# Mutating a nanobody against the abscisic acid receptor PYL4

Target, PYL4: MPSPLQLQRPTAAPTTTISAAATSSHKQQQQQRCLSMSDALPGYHKRKVGPGQCCSYVVQTIEAPVSVVWAVVRRFDNPQAYKHFVKSCHVVDGDGNNVGTLREVHVISGLPAARSTERLEILDDEHHVLSFRIVGGDHRLCNYRSVTTLHASGTGTGTLVIESYVVDVPAGNTREETCTFVDTIVRCNLQSLAQIAENKARASS

Starting nanobody, numbered sequentially along the chain: QLQLVESGGGLVQAGGSMRLSCAASRNIGYYIMGWHRQAPGKQRELVAKILGEVTSYADSVKGRFTISRDNTKNTVYLQMNSLKVEDTAVYYCAAVAAYQFEPYWGQGTQVTVSS

Predicted structure:
């Protein structure tokens, strides 16, 4: 019988660590990331984590201006532009730009294919914040909520992307397994975003 | 239905190297592919996984093992270097469809590291 995973909470409040730490390593434990979200991250990423849920975050550096990256990220109606597993998307309620917009996403999940119904919770063009939650579908990402924020790098020619999430731990899975799989998906999508945005920035120069 | 077939296991001396292969019956580009192992008397543990260019490793194998893939052959590899007796286990290939968390497993291949 496996033991419950022990929480480890290293002191992780360095003033400038987010950008450097994210590019160097994925050494952080899921429990550490969950417990430190409110201390180390911008306030948009500070959210409640209920029993039976896990949370984590991913940081990605991108060699493109914030405006170029945001132009891709802000399109709630076009996640397939950068999200690795999305085959297609259509808006089923709303105009695609207002809070409350529902999108139906068809994912490439192997066999069988899956659908995800997702609602836009925040779209803030001034502060570059996008948040959505999964509200339905034929998959096991239940009660998934994410927040993506973009931040200009110190040089002004780059972007730091932070994406955090909270999700239910599916029956039969551990918290660590769940966050490990979701982190892998999020990181893959953000690496794709980086390639796309960097290509767009180069084409514009 | 995804089928996974491992090969490349066997007997090797400590300090040696071995490469495992996992051939998939379908396109693996949209699965989280991984290697797990189960030593005698222990629980099965994740060794390495890959999705796109994203890889991760168990601490016990970092710097010694490398997961890679060949999309044209629908094959995932585990290169194991600097093998230790404690690496002795049955190694399983796994594929996890995104958003589903249900793994497909291979039959396993025995790796035995002798001192």
């Amino acid at each position: 019988m496996p033991s419950p995973l022990q929480l480890q909470r290293p002191t992780a409040a360095p003033t400038t660590t987010i950008s450097a730490a994210a590019t160097s390593s994925h050494k952080q434990q899921q429990q550490q990331r969950c417990l430190s979200m409110s201390d180390a991250l911008p306030g948009y990423h500070k959210r409640k984590v209920g029993p039976g849920q896990c949370c984590s975050y991913v940081v990605q550096t991108i060699e493109a201006p914030v405006s170029v990256v945001w132009a891709v990220v802000r399109r709630f109606d076009n996640p397939q532009a950068y999200k690795h597993f999305v085959k297609s998307c259509h808006v089923v309620d709303g105009d695609g730009n207002n809070v409350g917009t529902l999108r139906e996403v068809h994912v490439i999940s192997g066999l069988p294919a899956a659908r995800s119904t997702e609602r836009l919770e925040i779209l803030d063009d001034e502060h570059h914040v996008l948040s959505f939650r999964i509200v339905g579908g034929d998959h096991r990402l239940c009660n998934y909520r994410s927040v993506t924020t973009l931040h200009a790098s110190g040089t002004g020619t780059g972007t730091l992307v932070i994406e955090s999430y909270v999700v239910d731990v599916p029956a039969g899975n551990t918290r660590e397994e769940t966050c490990t799989f979701v982190d892998t998906i999020v990181r893959c999508n953000l690496q794709s975003l980086a390639q796309i945005a960097e290509n767009k920035a180069r084409a514009s120069s | 239905q995804l089928q996974l077939v491992e090969s490349g296991g066997g007997l090797v001396q400590a300090g040696g190297s071995m490469r495992l292969s996992c051939a998939a019956s379908r396109n693996i580009g949209y699965y989280i592919m991984g290697w797990h192992r189960q030593a005698p008397g222990k629980q099965r543990e994740l060794v390495a996984k890959i999705l796109g260019e994203v890889t991760s490793y168990a601490d016990s194998v970092k710097g010694r093992f490398t997961i890679s893939r060949d999309n044209t052959k629908n094959t995932v590899y585990l290169q194991m270097n600097s093998l230790k007796v404690e690496d002795t286990a049955v190694y399983y290939c796994a594929a996890v469809a995104a958003y589903q968390f249900e793994p497909y497993w291979g039959q396993g291949t025995q790796v035995t590291v002798s001192s």

Every structure and binding effect described here was computed, and none was measured.

## Y to D at position 31, V to S at position 54

This mutant, changed in CDR1 and CDR2, was predicted to bind more weakly than the starting design. The binder's Y31 had rested on target G110 and hydrogen-bonded to the L111 backbone, while its V54 lay against the target's helical R187 and C188. The mutant could not be placed reliably, but smaller, more polar side chains plausibly gave up useful packing. The starting design remained the current lead.

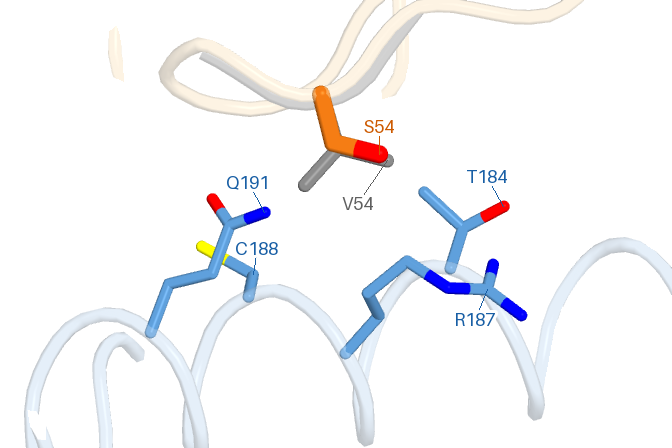
V to S at position 54, overlaid on the starting pose, with the old side chain gray, the new one orange and target T184, R187, C188 and Q191 blue. Dashes in these pictures mark polar contacts in a single prediction; only those that persist from model to model count as bonds in the text.

## Y to V at position 30, A to L at position 97

Predicted binding was far weaker with this pair, and neither mutation was kept. In the current lead, Y30 covered target H84, F85 and I108, and the small A97 of CDR3 sat against target S109. Valine may have covered too little, or leucine may have crowded the loop, but the mutant's pose was too uncertain to tell.

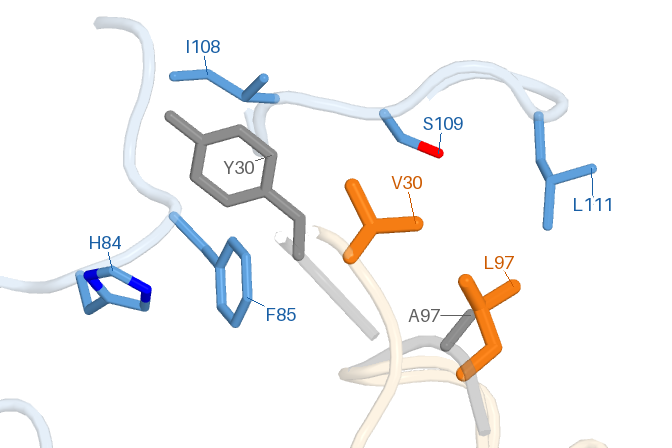
Y to V at position 30 and A to L at position 97, with target H84, F85, I108 and S109.

## G to K at position 29, Y to F at position 99, F to L at position 101

The triple mutant was far inferior by the score and was dropped. Binder G29 had made no lasting contact, whereas both CDR3 rings were well engaged. Y99 touched target V107, H139, L141 and I185, and F101 met target R140, L141, P170, T178, F181 and V182. Altering those rings, or losing glycine's flexibility, could have been costly, although no dependable pose emerged to separate these explanations.

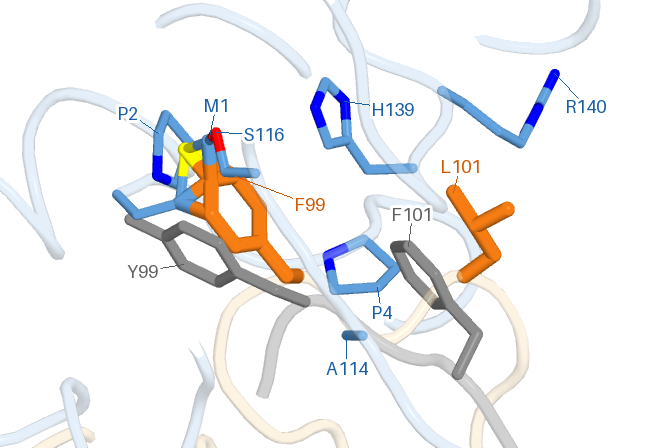
Y to F at position 99 and F to L at position 101, with target A114, S116, H139 and R140.

## Y to F at position 31, V to Y at position 54, E to R at position 102

Together these mutations were predicted to improve binding greatly, and all three entered the current lead. In a shifted pose, binder Y54 kept valine's contacts with target R187 and C188, reached T184 and Q191, and hydrogen-bonded to Q191 through its own backbone. Binder F31 stayed on target G110 but lost the hydrogen bond to L111. Binder E102 had only grazed target R140, and its replacement found no steady partner.

Elsewhere, the binder gained contacts with target P4 and L5, while its A97 and Y104 lost theirs. Broader coverage of the helix by tyrosine is a likely contributor, though that mutation was not tested alone.

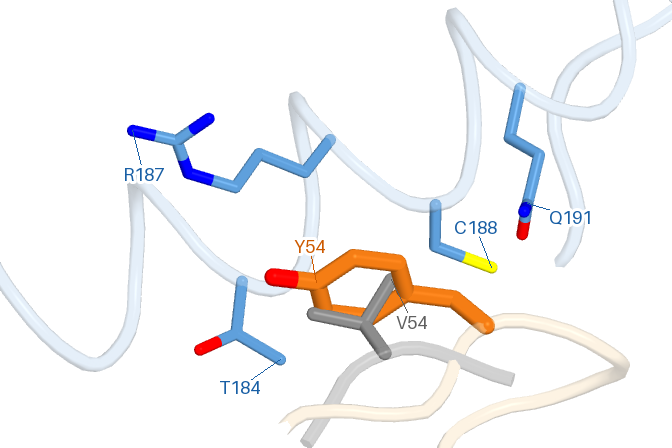
V to Y at position 54, with target T184, R187, C188 and Q191.

## A to G at position 98, F to L at position 101

Shrinking these two CDR3 residues was predicted to impair binding severely, so the current lead stood. Binder F101 had touched target R140, L141, P170, F181 and V182, but after a shift in pose leucine retained only F181. Binder G98 lost alanine's faint contact with target S109, and the neighbouring Y99 came away from target L141 and I185. Glycine may have loosened the loop, so the loss cannot be assigned to leucine alone.

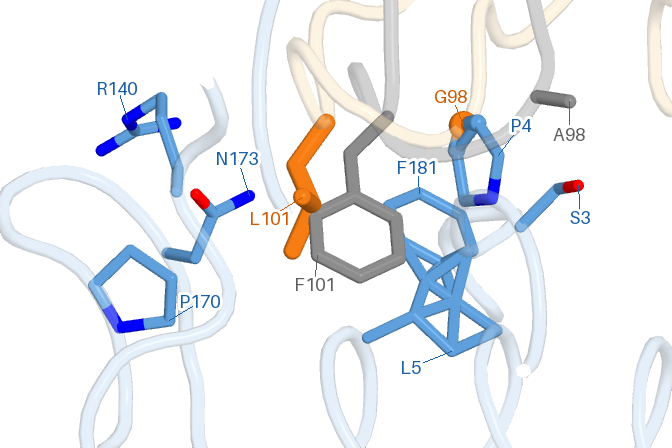
A to G at position 98 and F to L at position 101, with target R140, P170, N173 and F181.

## F to Y at position 101, P to L at position 103

By the score, this CDR3 mutant was far inferior, and it was set aside. Binder F101 had occupied a largely nonpolar patch around target L141, F181 and V182, while binder P103 just brushed target P4. No trustworthy pose was obtained. Burying a hydroxyl without a partner, or removing proline's restraint on the loop, might account for the result.

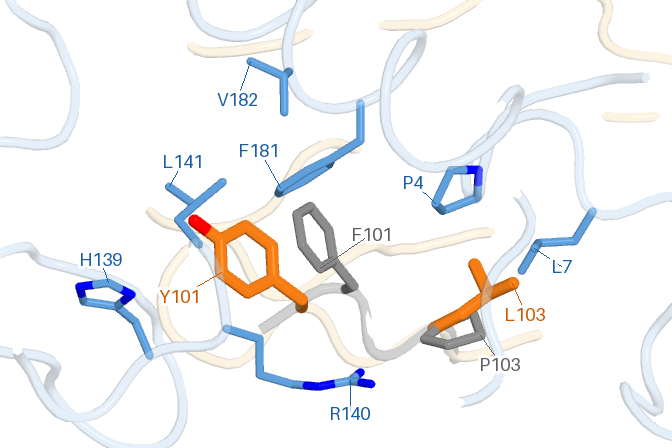
F to Y at position 101 and P to L at position 103, overlaid on the current lead's pose, with target P4, R140, L141, F181 and V182.

## K to N at position 49, A to N at position 98

Two asparagines left predicted binding about the same and were not adopted. In CDR2, K49 had hydrogen-bonded to target T184, which the shorter N49 hardly reached. Binder N98, however, packed against target S109 and I185 and formed a backbone-to-backbone hydrogen bond with S109. Contacts with target P4 and L5 disappeared, so gains and losses may have cancelled.

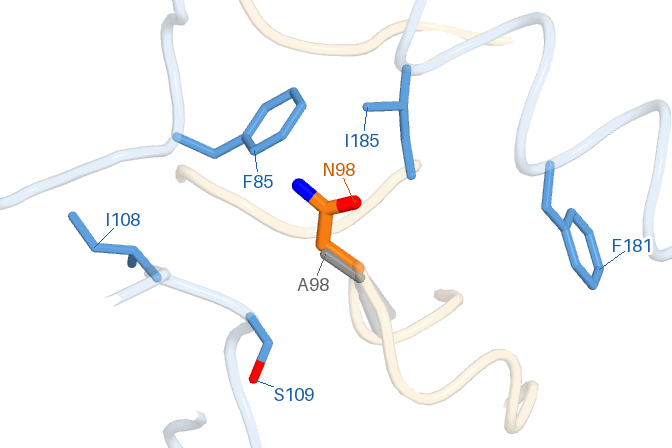
A to N at position 98, with target F85, I108, S109, F181 and I185.

## S to D at position 56, F to L at position 101

Predicted binding was stronger for this mutant, which became the current lead. Binder L101 kept the ring's contacts with target L141, P170 and F181, gave up R140 and V182, and hydrogen-bonded through its backbone to target N173. Position 56 in CDR2 made no steady contact before or after, so contacts do not explain any contribution from aspartate.

The same leucine had appeared in two mutants that were far inferior by the score. Its effect therefore seems to have depended on, or been masked by, the accompanying mutations.

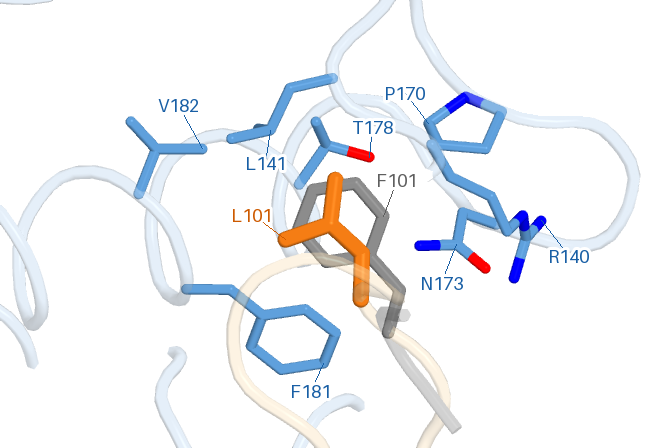
F to L at position 101, with target R140, L141, P170, N173, F181 and V182.

## Y to S at position 30, E to R at position 53, Q to N at position 100

This combination was predicted to impair binding and was not carried forward. Binder S30 lost tyrosine's contact with target H84 but added S109 and a hydrogen bond to the I108 backbone. In CDR2, R53 hydrogen-bonded to target Q195 just as glutamate had. Binder N100, one methylene shorter than glutamine, lost the hydrogen bond to the backbone of target D138. That loss is one possible cause, and the charge reversal at position 53 is another.

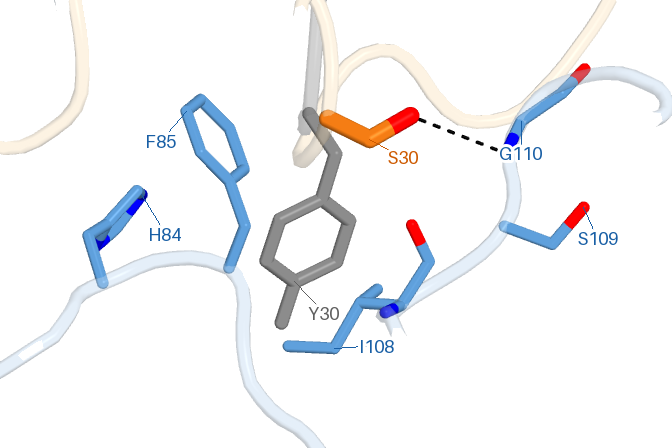
Y to S at position 30, with target H84, F85, I108, S109 and G110.

## E to L at position 53, L to K at position 101

Much weaker predicted binding ruled this pair out. Leucine could not reproduce the side-chain hydrogen bonding of binder E53, whose partner was target Q195. Lysine brought a charge to the position facing the nonpolar target residues L141, P170 and F181. Either mismatch could have mattered, but the mutant's placement was too doubtful to confirm them.

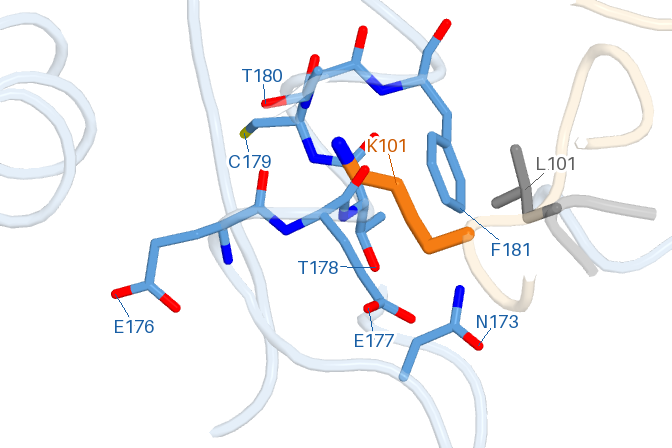
L to K at position 101, overlaid on the current lead's pose, with target N173, E177, T178 and F181.

## Y to L at position 30, F to L at position 31

With leucines replacing both CDR1 rings, the mutant was inferior by the score, and the current lead was retained. Binder L30 held on to target F85 and I108 but not H84. Binder F31 had lain against target G110 and L111, whereas L31 merely skimmed target S109. In CDR2, L51 lost target I185 and Y54 lost its hydrogen bond to target Q191, suggesting that the disturbance spread beyond CDR1.

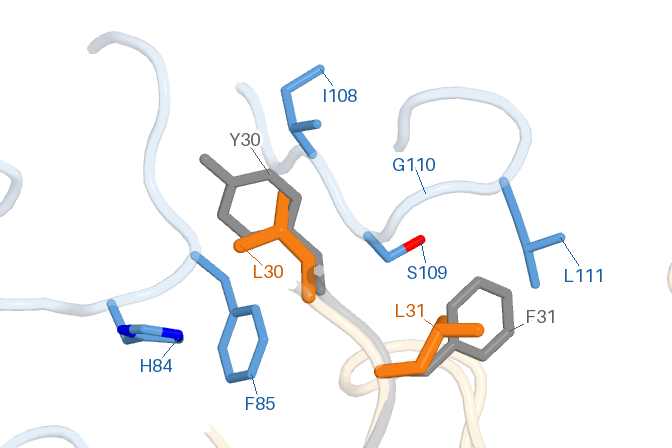
Y to L at position 30 and F to L at position 31, with target H84, F85 and I108 through L111.

## Y to S at position 30, A to I at position 98

This mutant was superior by the score and took over as the current lead. Binder I98 preserved alanine's contacts with target F85 and I185 and extended to V107. Binder S30 exchanged tyrosine's packing for a hydrogen bond to the backbone of target S109. The pose moved, bringing binder Y99 onto target A114.

Isoleucine plausibly filled a hydrophobic space that alanine had left partly empty. Serine may have helped too, since neither of its appearances isolated its effect.

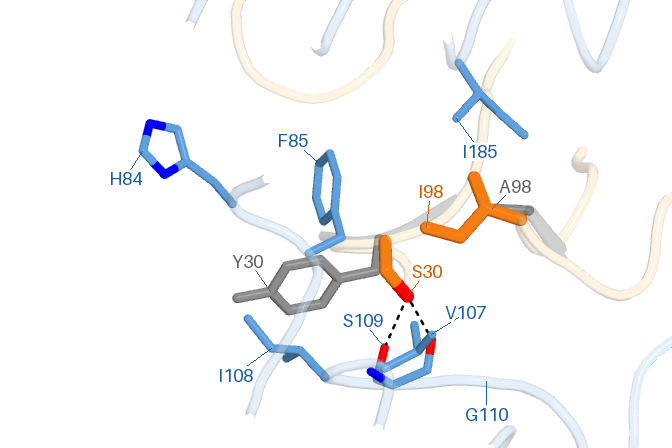
Y to S at position 30 and A to I at position 98, with target H84, F85, V107, S109 and I185.

## D to A at position 56, Y to F at position 57

Predicted binding was essentially unchanged by these CDR2 mutations, and the current lead stayed as it was. Neither position touched the target consistently, with either the old or the new side chain, which may explain the tolerance. A shift in pose brought binder Y104 against target L111 without evident benefit.

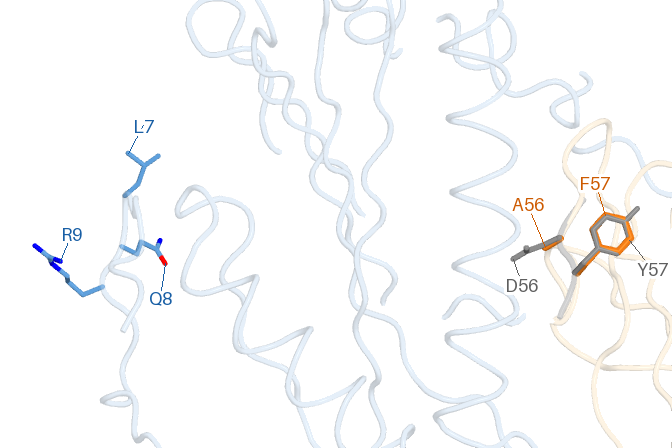
D to A at position 56 and Y to F at position 57, with target L7, Q8 and R9.

## G to D at position 29, G to A at position 52

Replacing these glycines gave a mutant about level with the current lead by the score, and it was not kept. Binder D29 only grazed target F85, as glycine had. Binder A52 turned a similarly faint touch into packing against target H84 and F85 as the pose adjusted. Added contact alone was thus no guarantee of stronger predicted binding.

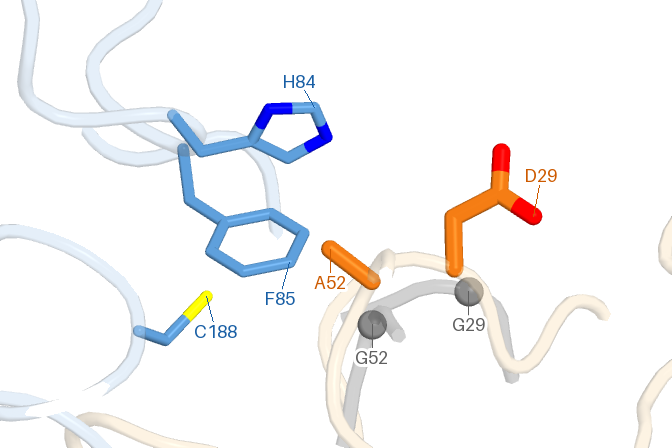
G to D at position 29 and G to A at position 52, with target H84, F85 and C188.

## E to T at position 53, I to P at position 98, R to Q at position 102

These three mutations weakened predicted binding and were discarded. Binder Q102 replaced a close approach of like charges with a hydrogen bond to target R140, and binder position 53 remained marginal, near target Q191. However, binder P98 kept only target I185, losing F85 and V107, and binder Y99 left target A114 as the pose shifted. Lost packing, or proline's backbone constraint, probably outweighed any relief of repulsion.

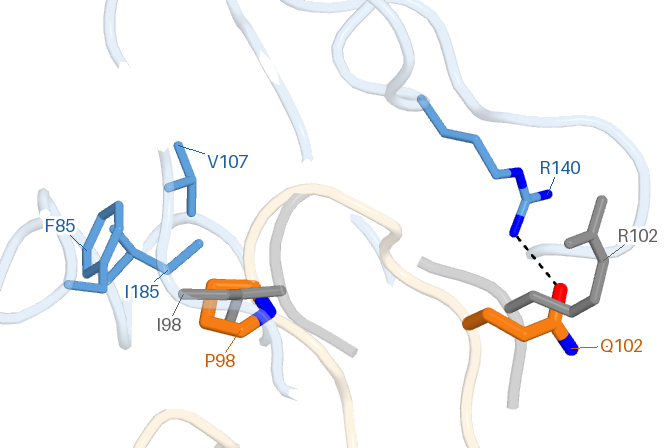
I to P at position 98 and R to Q at position 102, with target F85, V107, R140 and I185.

## The best design and what PYL4 wants from a binder

Best design overall: QLQLVESGGGLVQAGGSMRLSCAASRNIGSFIMGWHRQAPGKQRELVAKILGEYTDYADSVKGRFTISRDNTKNTVYLQMNSLKVEDTAVYYCAAVAIYQLRPYWGQGTQVTVSS

This design was far superior to the start by the score, and its interface was modelled with confidence. It carried Y to S at position 30, Y to F at position 31, V to Y at position 54, S to D at position 56, A to I at position 98, F to L at position 101 and E to R at position 102. Because the mutations arrived in groups, their individual roles remain inferences.

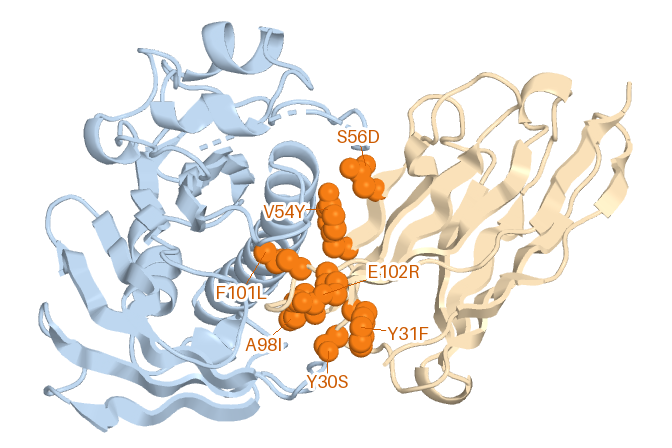
The whole final complex, with PYL4 pale blue, the nanobody pale orange and the side chains that differ from the start as orange spheres.

The predictions favored a hydrophobic centre in CDR3, with I98 against target F85, V107 and I185, Y99 against target V107, H139 and L141, and L101 against target L141, P170, F181 and V182. Hydrogen bonds from binder positions 99 to 101 tied this loop to target D138, R140 and N173.

Along the target helix from F181 to Q191, they favored a large aromatic residue at binder position 54, alongside the binder's nonpolar I32 and L51 and its hydrogen-bonding K49. In CDR1, the preferred combination was a ring at position 31 against target L111 and a serine at position 30 bonded to the target backbone. Binder positions 56 and 57 appeared tolerant.

The predictions disfavored combinations that put lysine or tyrosine at binder position 101, put glycine or proline at 98, shortened Q100, or removed the ring at 31.